# Reviewing a minibinder against a CcdB family protein

A loop leucine of the target lay between two helices of the starting design, touched by side chains from both. The target was a CcdB family protein from an unclassified Nitrospirillum, possibly one domain of it, and the binder had 91 residues. All structures and binding effects here were computed, not measured, and may be mistaken.

Target sequence: MAQLDLYCLPRRPGFILEVQANLLIGLSTAAVVPLLPQQADLRILERLNPVFNIDGIVHVMLTQSIATVPRKELGPPVSSLNSQHYFDVINALDMLISGS

Starting design: SPQVLKVIAIVLVNLRAAKLEKAVKEGKISEKEYSDHLSTLKLMGVKFIEAVDEIEEKGSSEELIKKVARNGRYFLDKVAEINELLAKASN

Predicted starting complex, target first:
């Protein structure tokens, strides 16, 4: 369980990205954001909705759909987002809160 | 709502921890300043989020609402303190 861990979405393509700060990992609550395969009709705001290639498929981080879940409801992670993407994730969270 | 409060708190902790880490790596704050601020940020964030979790688990009461408000104020005061530190360090 760590920041940038990926979990499978139930019954659909895509992932749940854990955006919890590492210093908060011990909490029973986790913050998560959906990563969905990119589709032509999916609205993307460049900074707010970064894209990542995962297993050859481009996924969109839907930062506006951030939520908290009980950590016990997350299964084991299936992978993690490459650490090169960390600042894109942080910038998306910054845009969500500050709008700048 | 309790979910919105937790999202905001977790994101603010993420952002401030990332900026503190960048500042210490760039030599703009000392290792001691980094460690002390990170430790306090964690403590205040955990206390606030756990208070919000308690409302979700047990339902609201006057006592729990006051705890959330108090812990939230302490957390936001710490976030503001870190903002001021980082602003001065960026000179």
């Amino acid at each position: 369980m760590a920041q940038l861990d990926l979990y499978c979405l139930p019954r659909r393509p895509g992932f749940i990205l854990e955006v919890q700060a590492n210093l908060l990992i011990g909490l029973s609550t986790a913050a998560v954001v959906p990563l969905l395969p990119q589709q032509a009709d999916l609205r993307i705001l460049e900074r707010l909705n970064p894209v990542f290639n995962i297993d050859g498929i481009v996924h969109v981080m839907l930062t506006q759909s951030i939520a908290t879940v009980p950590r016990k409801e997350l299964g084991p992670p299936v992978s993690s987002l490459n650490s090169q993407h960390y600042f894109d994730v942080i910038n998306a969270l910054d845009m969500l809160i500050s709008g700048s | 709502s309790p979910q919105v409060l937790k999202v905001i708190a977790i994101v603010l902790v993420n952002l401030r921890a990332a900026k503190l880490e960048k500042a210490v790596k760039e030599g703009k704050i000392s290792e001691k300043e980094y460690s002390d601020h990170l430790s306090t940020l964690k403590l205040m964030g955990v206390k606030f989020i756990e208070a919000v979790d308690e409302i979700e688990e047990k339902g609201s009461s006057e006592e729990l609402i006051k705890k959330v408000a108090r812990n939230g104020r302490y957390f936001l005061d710490k976030v503001a303190e870190i903002n001021e530190l980082l602003a001065k360090a960026s000179n």

That leucine was target L23. Binder helix 1 ran from the target's strand residues A67 and T68, past loop residues Q20 to L24, to the helical surface spanning Y86 to I97. Binder helix 2 covered target L23 and L27 and reached T29. Each step applied binder edits to the running best, initially the starting design.

## 1. N14D

N14D sent predicted binding sharply downward. Binder N14, on helix 1, had hydrogen-bonded to target Q3 and the backbone of V19 while packing against A21 and L93. With aspartate, no reliable pose emerged. Aspartate lacks the amide's hydrogen-bond donor and brings a charge, either of which may have been costly in this background.

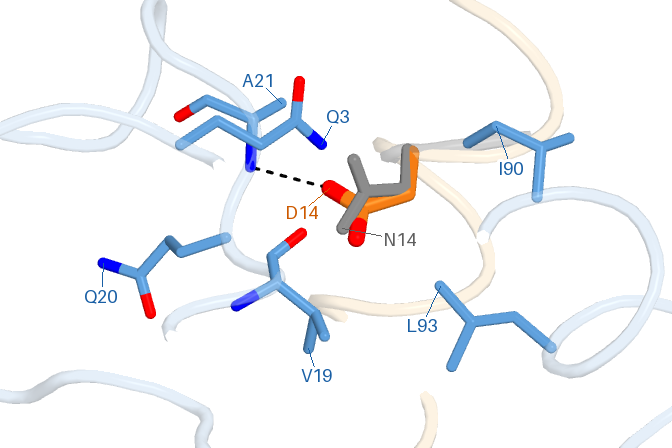
N14D near target Q3, V19, A21 and L93, with the old side chain gray, the new one orange and target residues blue. Dashes in these pictures mark polar contacts in a single prediction; some don't hold up in repeat predictions, and the text doesn't count them.

## 2. I10T

I10T was predicted to be unfavorable for binding. On binder helix 1, isoleucine had touched target Q20, L24 and A31; threonine kept Q20 and A31 but lost L24. Binder K6 and D53 also let go of target T29. The smaller, more polar side chain probably covered this largely nonpolar patch less well.

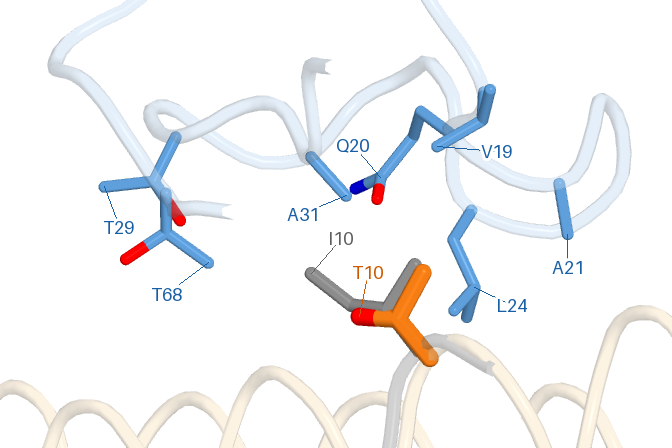
I10T beside target Q20, L24, T29 and A31.

## 3. L38F, K42E and E50L

It seemed that L38F, K42E and E50L, placed in the running best, were highly unfavorable to modelled binding. On binder helix 2, L38 and K42 had rested against target L23, and E50 had only grazed L27. The variant could not be placed with confidence. Added bulk or reversed charge beside target L23 might have been responsible, but neither was isolated.

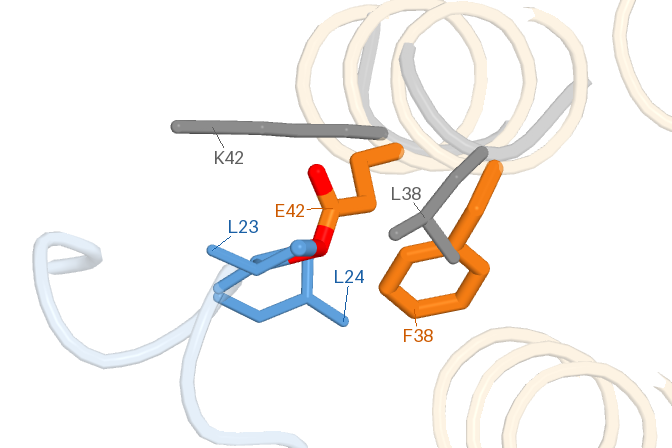
K42E and L38F near target L23 and L24.

## 4. Q3L, L15A and I49R

With Q3L, L15A and I49R, predicted binding fell steeply. Binder Q3 had hydrogen-bonded to target T68, binder L15 had covered target I90, L93 and D94, and binder I49 had met target L27. Together the edits removed a polar group, shortened a hydrophobic side chain and put charge beside a leucine, leaving no dependable pose.

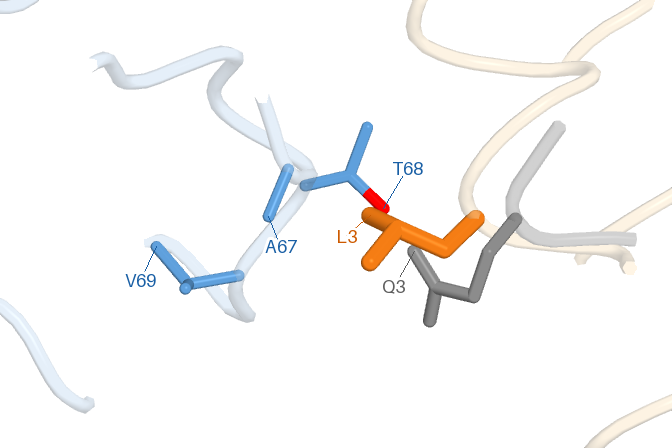
Q3L near target A67, T68 and V69, with the variant laid onto the earlier design's pose.

## 5. I8R and N14D

I8R with N14D was predicted to be favorable for binding, and the pair entered the running best. Binder D14 packed against target Q20, A21 and L93, and hydrogen-bonded to the backbone of A21 in place of the asparagine's bonds to target Q3 and V19. Binder K6 and D53 lost their contacts with target T29.

Only I8R separated this variant from step 1, yet arginine, like isoleucine, merely brushed target I97. The contacts did not explain the reversal, although arginine may have offset the added negative charge.

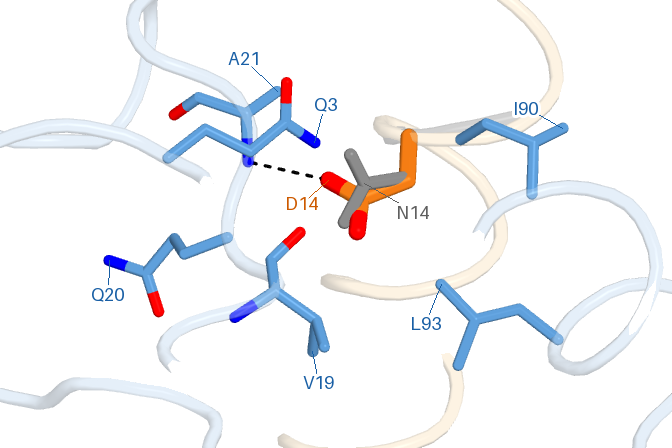
N14D among target Q3, V19, Q20, A21 and L93.

## 6. V13R, L38R and I49K

In the running best, V13R, L38R and I49K appeared strongly unfavorable to predicted binding. Binder V13 had touched target L23 and L24, binder L38 target L23, and binder I49 target L27. No trustworthy complex formed. Each edit put a positive charge against the target's loop leucines, which probably suit hydrocarbon partners better.

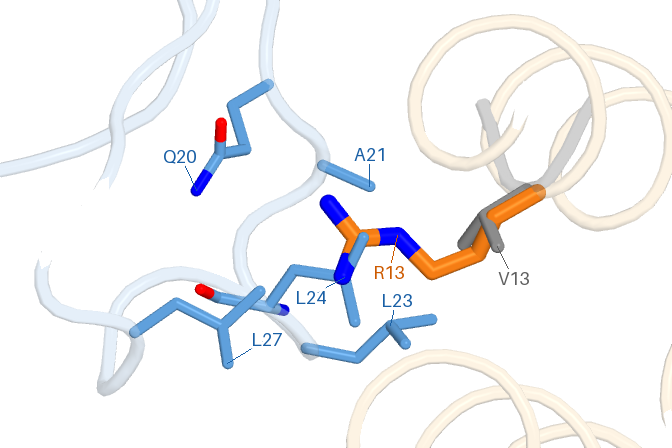
V13R near target L23, L24 and L27, with the variant overlaid on the earlier design's pose.

## 7. V7I and D53S

For V7I and D53S, the direction of computed binding was steeply downward. Binder V7 had packed against target I66 and A67, while D53, on binder helix 2, by then scarcely reached target S28 and T29. The pose became uncertain. The old contacts offered little explanation for so large an effect from an added carbon and a removed peripheral charge.

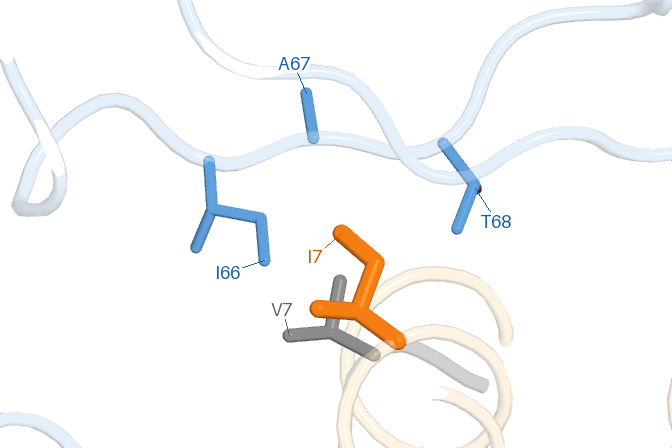
V7I near target I66, A67 and T68, with the variant superimposed on the earlier design's pose.

## 8. L15I

L15I was predicted to be very unfavorable for binding. Leucine on binder helix 1 had packed against target L93 and D94, whereas isoleucine kept only D94. Binder E50 also lost contact with target L27. The two isomers are similarly hydrophobic, so shape was the likely issue: isoleucine branches nearer the backbone and may have fitted the target helix poorly.

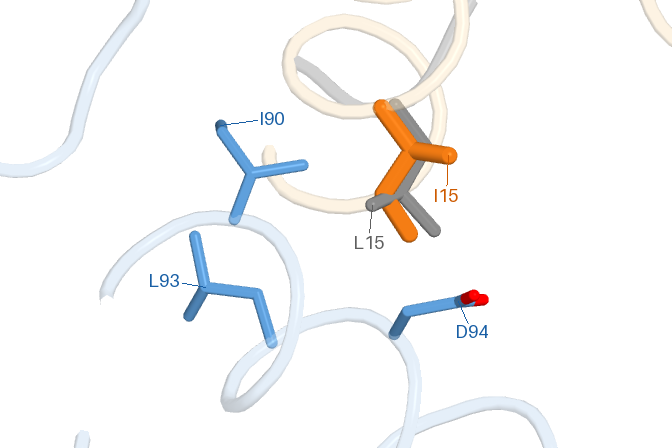
L15I facing target I90, L93 and D94.

## 9. I10N and A18D

It seemed that I10N and A18D together did great harm to modelled binding. Binder I10 had lain against target Q20, L24 and A31, and binder A18 against target Y86 and I90. No convincing pose remained. Both edits brought polar groups to largely nonpolar surfaces, so either could have contributed; the first echoed step 2.

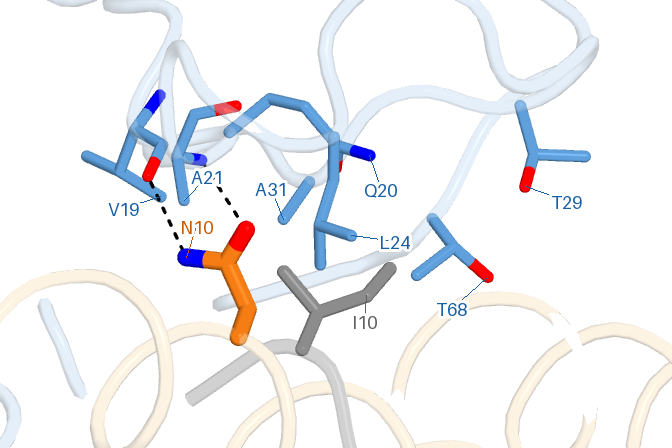
I10N near target Q20, L24 and A31.

## 10. V13L

V13L took predicted binding a long way down. Valine on binder helix 1 had packed against target L23 and L24, and leucine left the complex without a reliable arrangement. Since the side chain stayed hydrophobic, the result suggested limited room beside this loop.

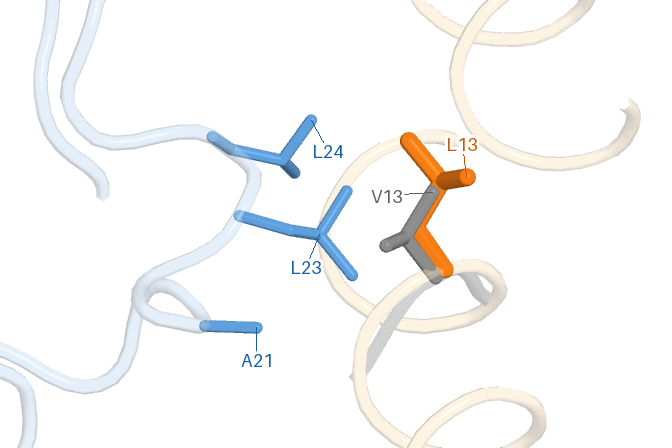
V13L beside target A21, L23 and L24.

## 11. Q3Y and L15K

Q3Y and L15K were computed to be severely unfavorable for binding. Binder Q3 had hydrogen-bonded to target T68, including its backbone, and binder L15 had met target L93 and D94. The variant found no secure placement. Lysine might have paired with target D94, but no benefit showed, and its effect could not be separated from the tyrosine's.

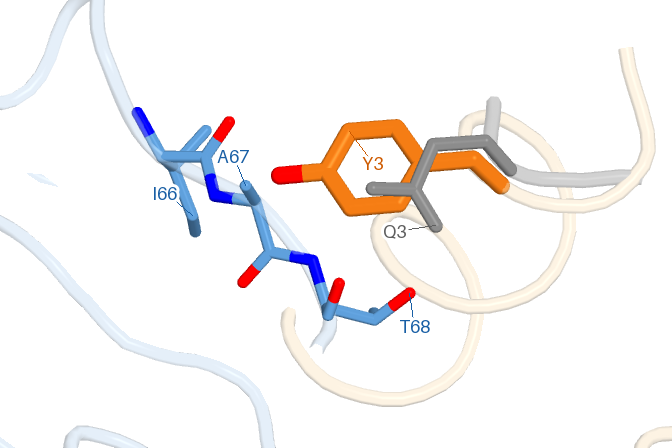
Q3Y near target I66, A67 and T68, with the variant laid onto the earlier design's pose.

## 12. V7I, V11I and K78T

Placed in the running best, V7I, V11I and K78T seemed favorable to predicted binding, and all were carried forward. Binder I11 kept the valine's contacts with target L93 and I97 and added I66. Binder I7 held target I66 but lost A67. Position 78, on binder helix 3, had no stable target contact before or after.

Binder K6 gained a hydrogen bond to target T29, while binder Q3 lost its bond to the target T68 backbone and binder E50 left target L27. Fuller hydrophobic packing at position 11 was a plausible cause, though not isolated. V7I, also present in step 7, was evidently acceptable in this company.

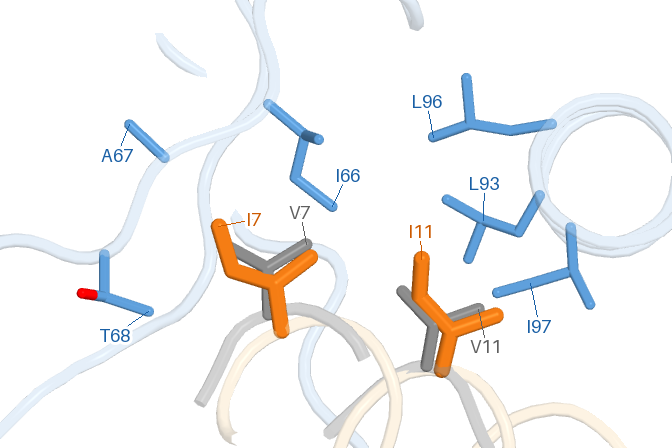
V11I and V7I against target I66, A67, L93 and I97.

## 13. K6N and I49K

Under K6N and I49K, expected binding dropped heavily. Binder K6 had hydrogen-bonded to target T29 and packed against T68, and binder I49 had covered target L27. No firm pose was found. Asparagine may have been too short to replace lysine, and a charge again faced target L27, as in steps 4 and 6.

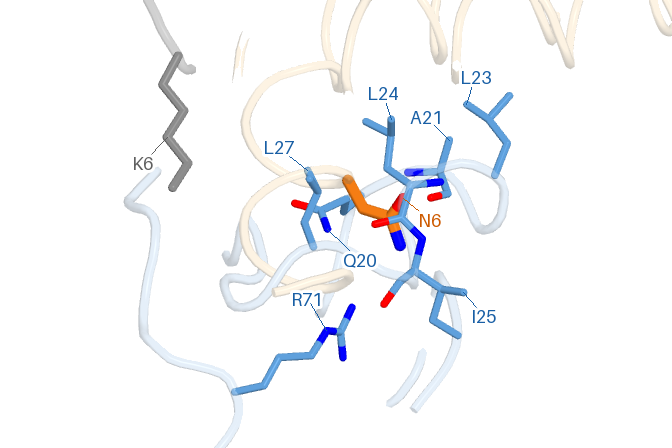
K6N with target Q20, L24, L27 and R71, the variant overlaid on the earlier design's pose.

## 14. I7V, L38Y and V46T

I7V, L38Y and V46T were predicted to be markedly unfavorable for binding. The original binder residues had touched target I66, L23 and L27 respectively, and the variant could not be positioned reliably. Valine had served at position 7 earlier, which cast some suspicion on the helix 2 edits, both of which put hydroxyl groups near target leucines.

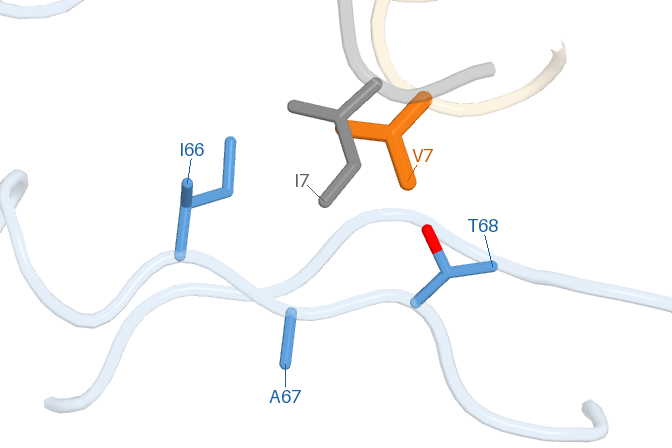
I7V near target I66, A67 and T68.

## 15. R8Q, I11F and A18F

It seemed that R8Q, I11F and A18F, added to the running best, were unfavorable to computed binding. Binder R8 had by then settled against target I97, which glutamine hardly reached. Binder F11 kept target L93 and I97 and gained I90 and D94, but lost I66. Binder F18 kept target Y86 and traded I90 for F87.

Binder D14 gave up target Q20 and its bond to the A21 backbone, bonding to target Q3 instead. Binder K6 switched its hydrogen bond from target T29 to T68, and binder Q3 regained the T68 backbone. The rings may have shifted helix 1, and the new contacts evidently did not compensate.

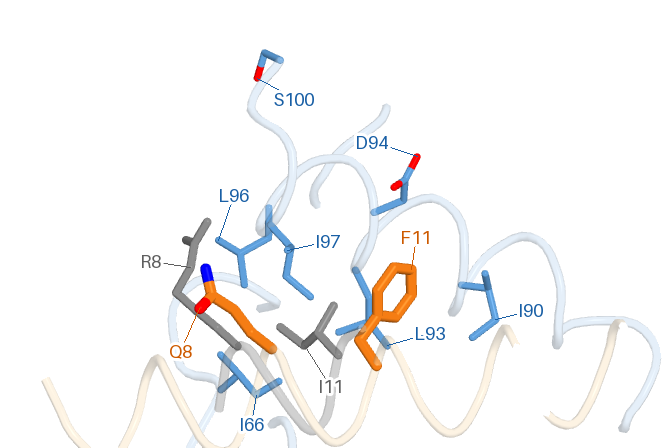
I11F and R8Q near target I66, I90, L93, D94 and I97.

## 16. I7Q, I10S and K42W

Predicted binding turned sharply downward with I7Q, I10S and K42W. Binder I7 had met target I66, binder I10 target Q20, L24 and A31, and binder K42 target L23. The complex lost any clear pose. Polar replacements probably weakened helix 1's hydrophobic face, while tryptophan may have crowded the loop.

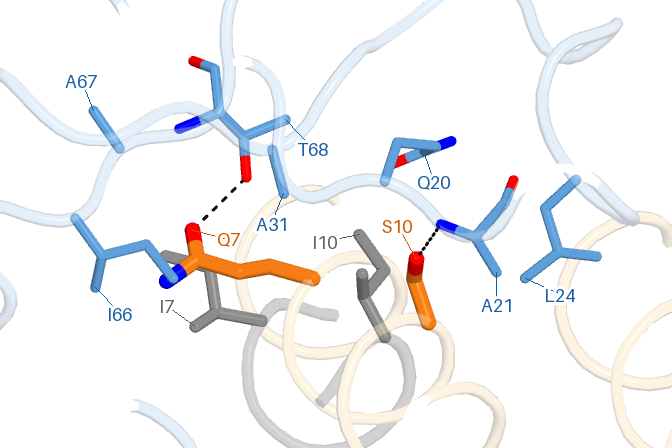
I7Q and I10S near target Q20, L24, A31 and I66.

## 17. R8I and D14N

R8I with D14N, reversing step 5, was predicted to be unfavorable for binding. Binder I8 only skimmed target I97. Binder N14 recovered its bonds to target Q3 and the V19 backbone and touched I90, but lost Q20 and the A21 backbone bond.

Elsewhere, binder Q3 gained the target T68 backbone, binder V13 target A21, and binder L41 target L23; binder K6 lost its bond to target T29, and binder A18 left target I90. The arginine and aspartate pair was thus preferred in a second background.

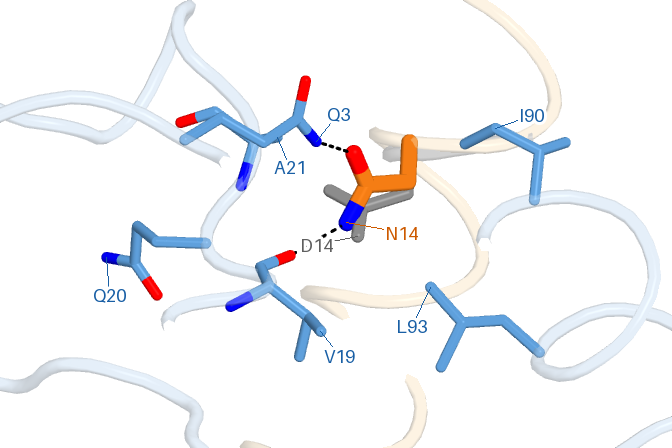
D14N among target Q3, V19, Q20, A21 and L93.

## 18. R8D and A18Q

In the running best, R8D and A18Q looked deeply unfavorable to modelled binding. Binder R8 had packed against target I97, and binder A18 against target Y86 and I90. No credible pose resulted. Either the added negative charge or a longer, polar side chain facing the target helix could have been the cause.

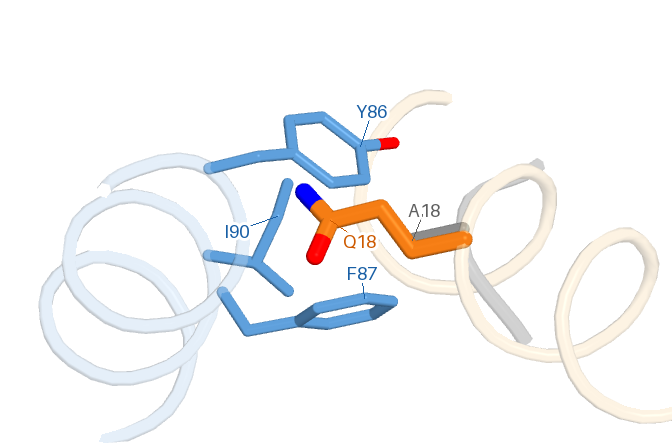
A18Q near target Y86, F87 and I90, with the variant superimposed on the earlier design's pose.

## 19. A17V

A17V moved predicted binding upward and was kept. Alanine on binder helix 1 had scarcely reached target L23, whereas valine packed against it, as did binder L41. Binder V13 lost target L23, and binder I10 lost target L24, so that contact alone probably did not explain step 2. Valine likely filled spare room beside the loop leucine.

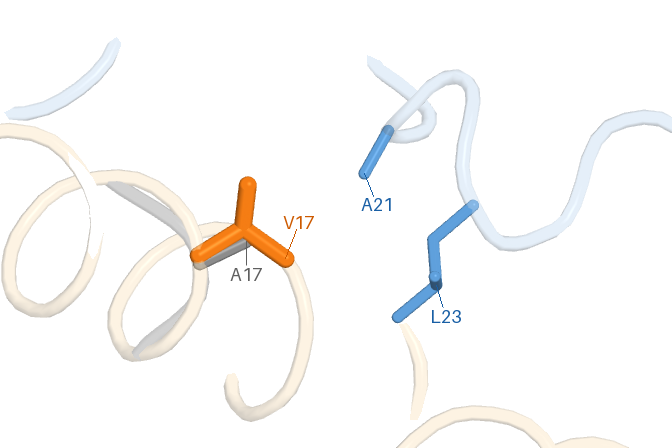
A17V beside target A21 and L23.

## The final design and the target's preferences

The best design overall came from step 19 and carried V7I, I8R, V11I, N14D, A17V and K78T. It had a confidently modelled interface and was predicted to bind far better than the start.

Final design: SPQVLKIRAIILVDLRVAKLEKAVKEGKISEKEYSDHLSTLKLMGVKFIEAVDEIEEKGSSEELIKKVARNGRYFLDTVAEINELLAKASN

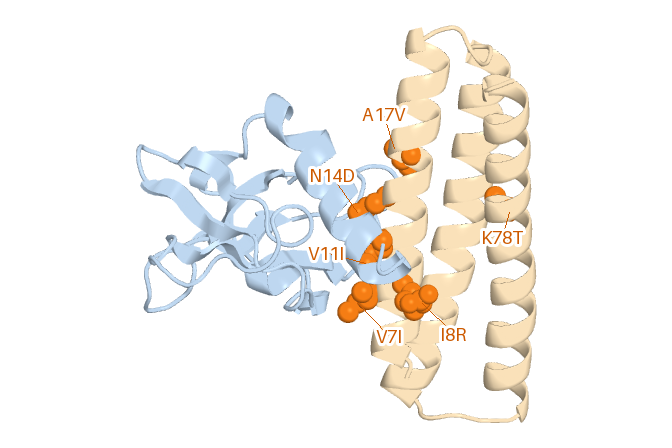
The whole final complex, with the target pale blue, the binder pale orange and side chains that differ from the start as orange spheres.

The predictions favored an aliphatic face on binder helix 1: I7 and I11 against target I66, I11 also on target L93 and I97, I10 against target Q20 and A31, and L15 along the target helix. Small binder A18 suited target Y86 and I90. Binder D14, bonded to the target A21 backbone, was favored only alongside R8.

At the target's loop, they favored compact valines at binder positions 13 and 17. Binder L38, L41 and K42 helped enclose target L23, while hydrophobic V46 and I49 covered target L27.

The clearest things to avoid in the predictions were threonine at binder position 10, leucine at 13, isoleucine at 15, and aspartate at 14 without its arginine partner. With less certainty, because the edits came in groups, they also disfavored new charges against the loop leucines and aromatic bulk at binder positions 11, 18, 38 and 42.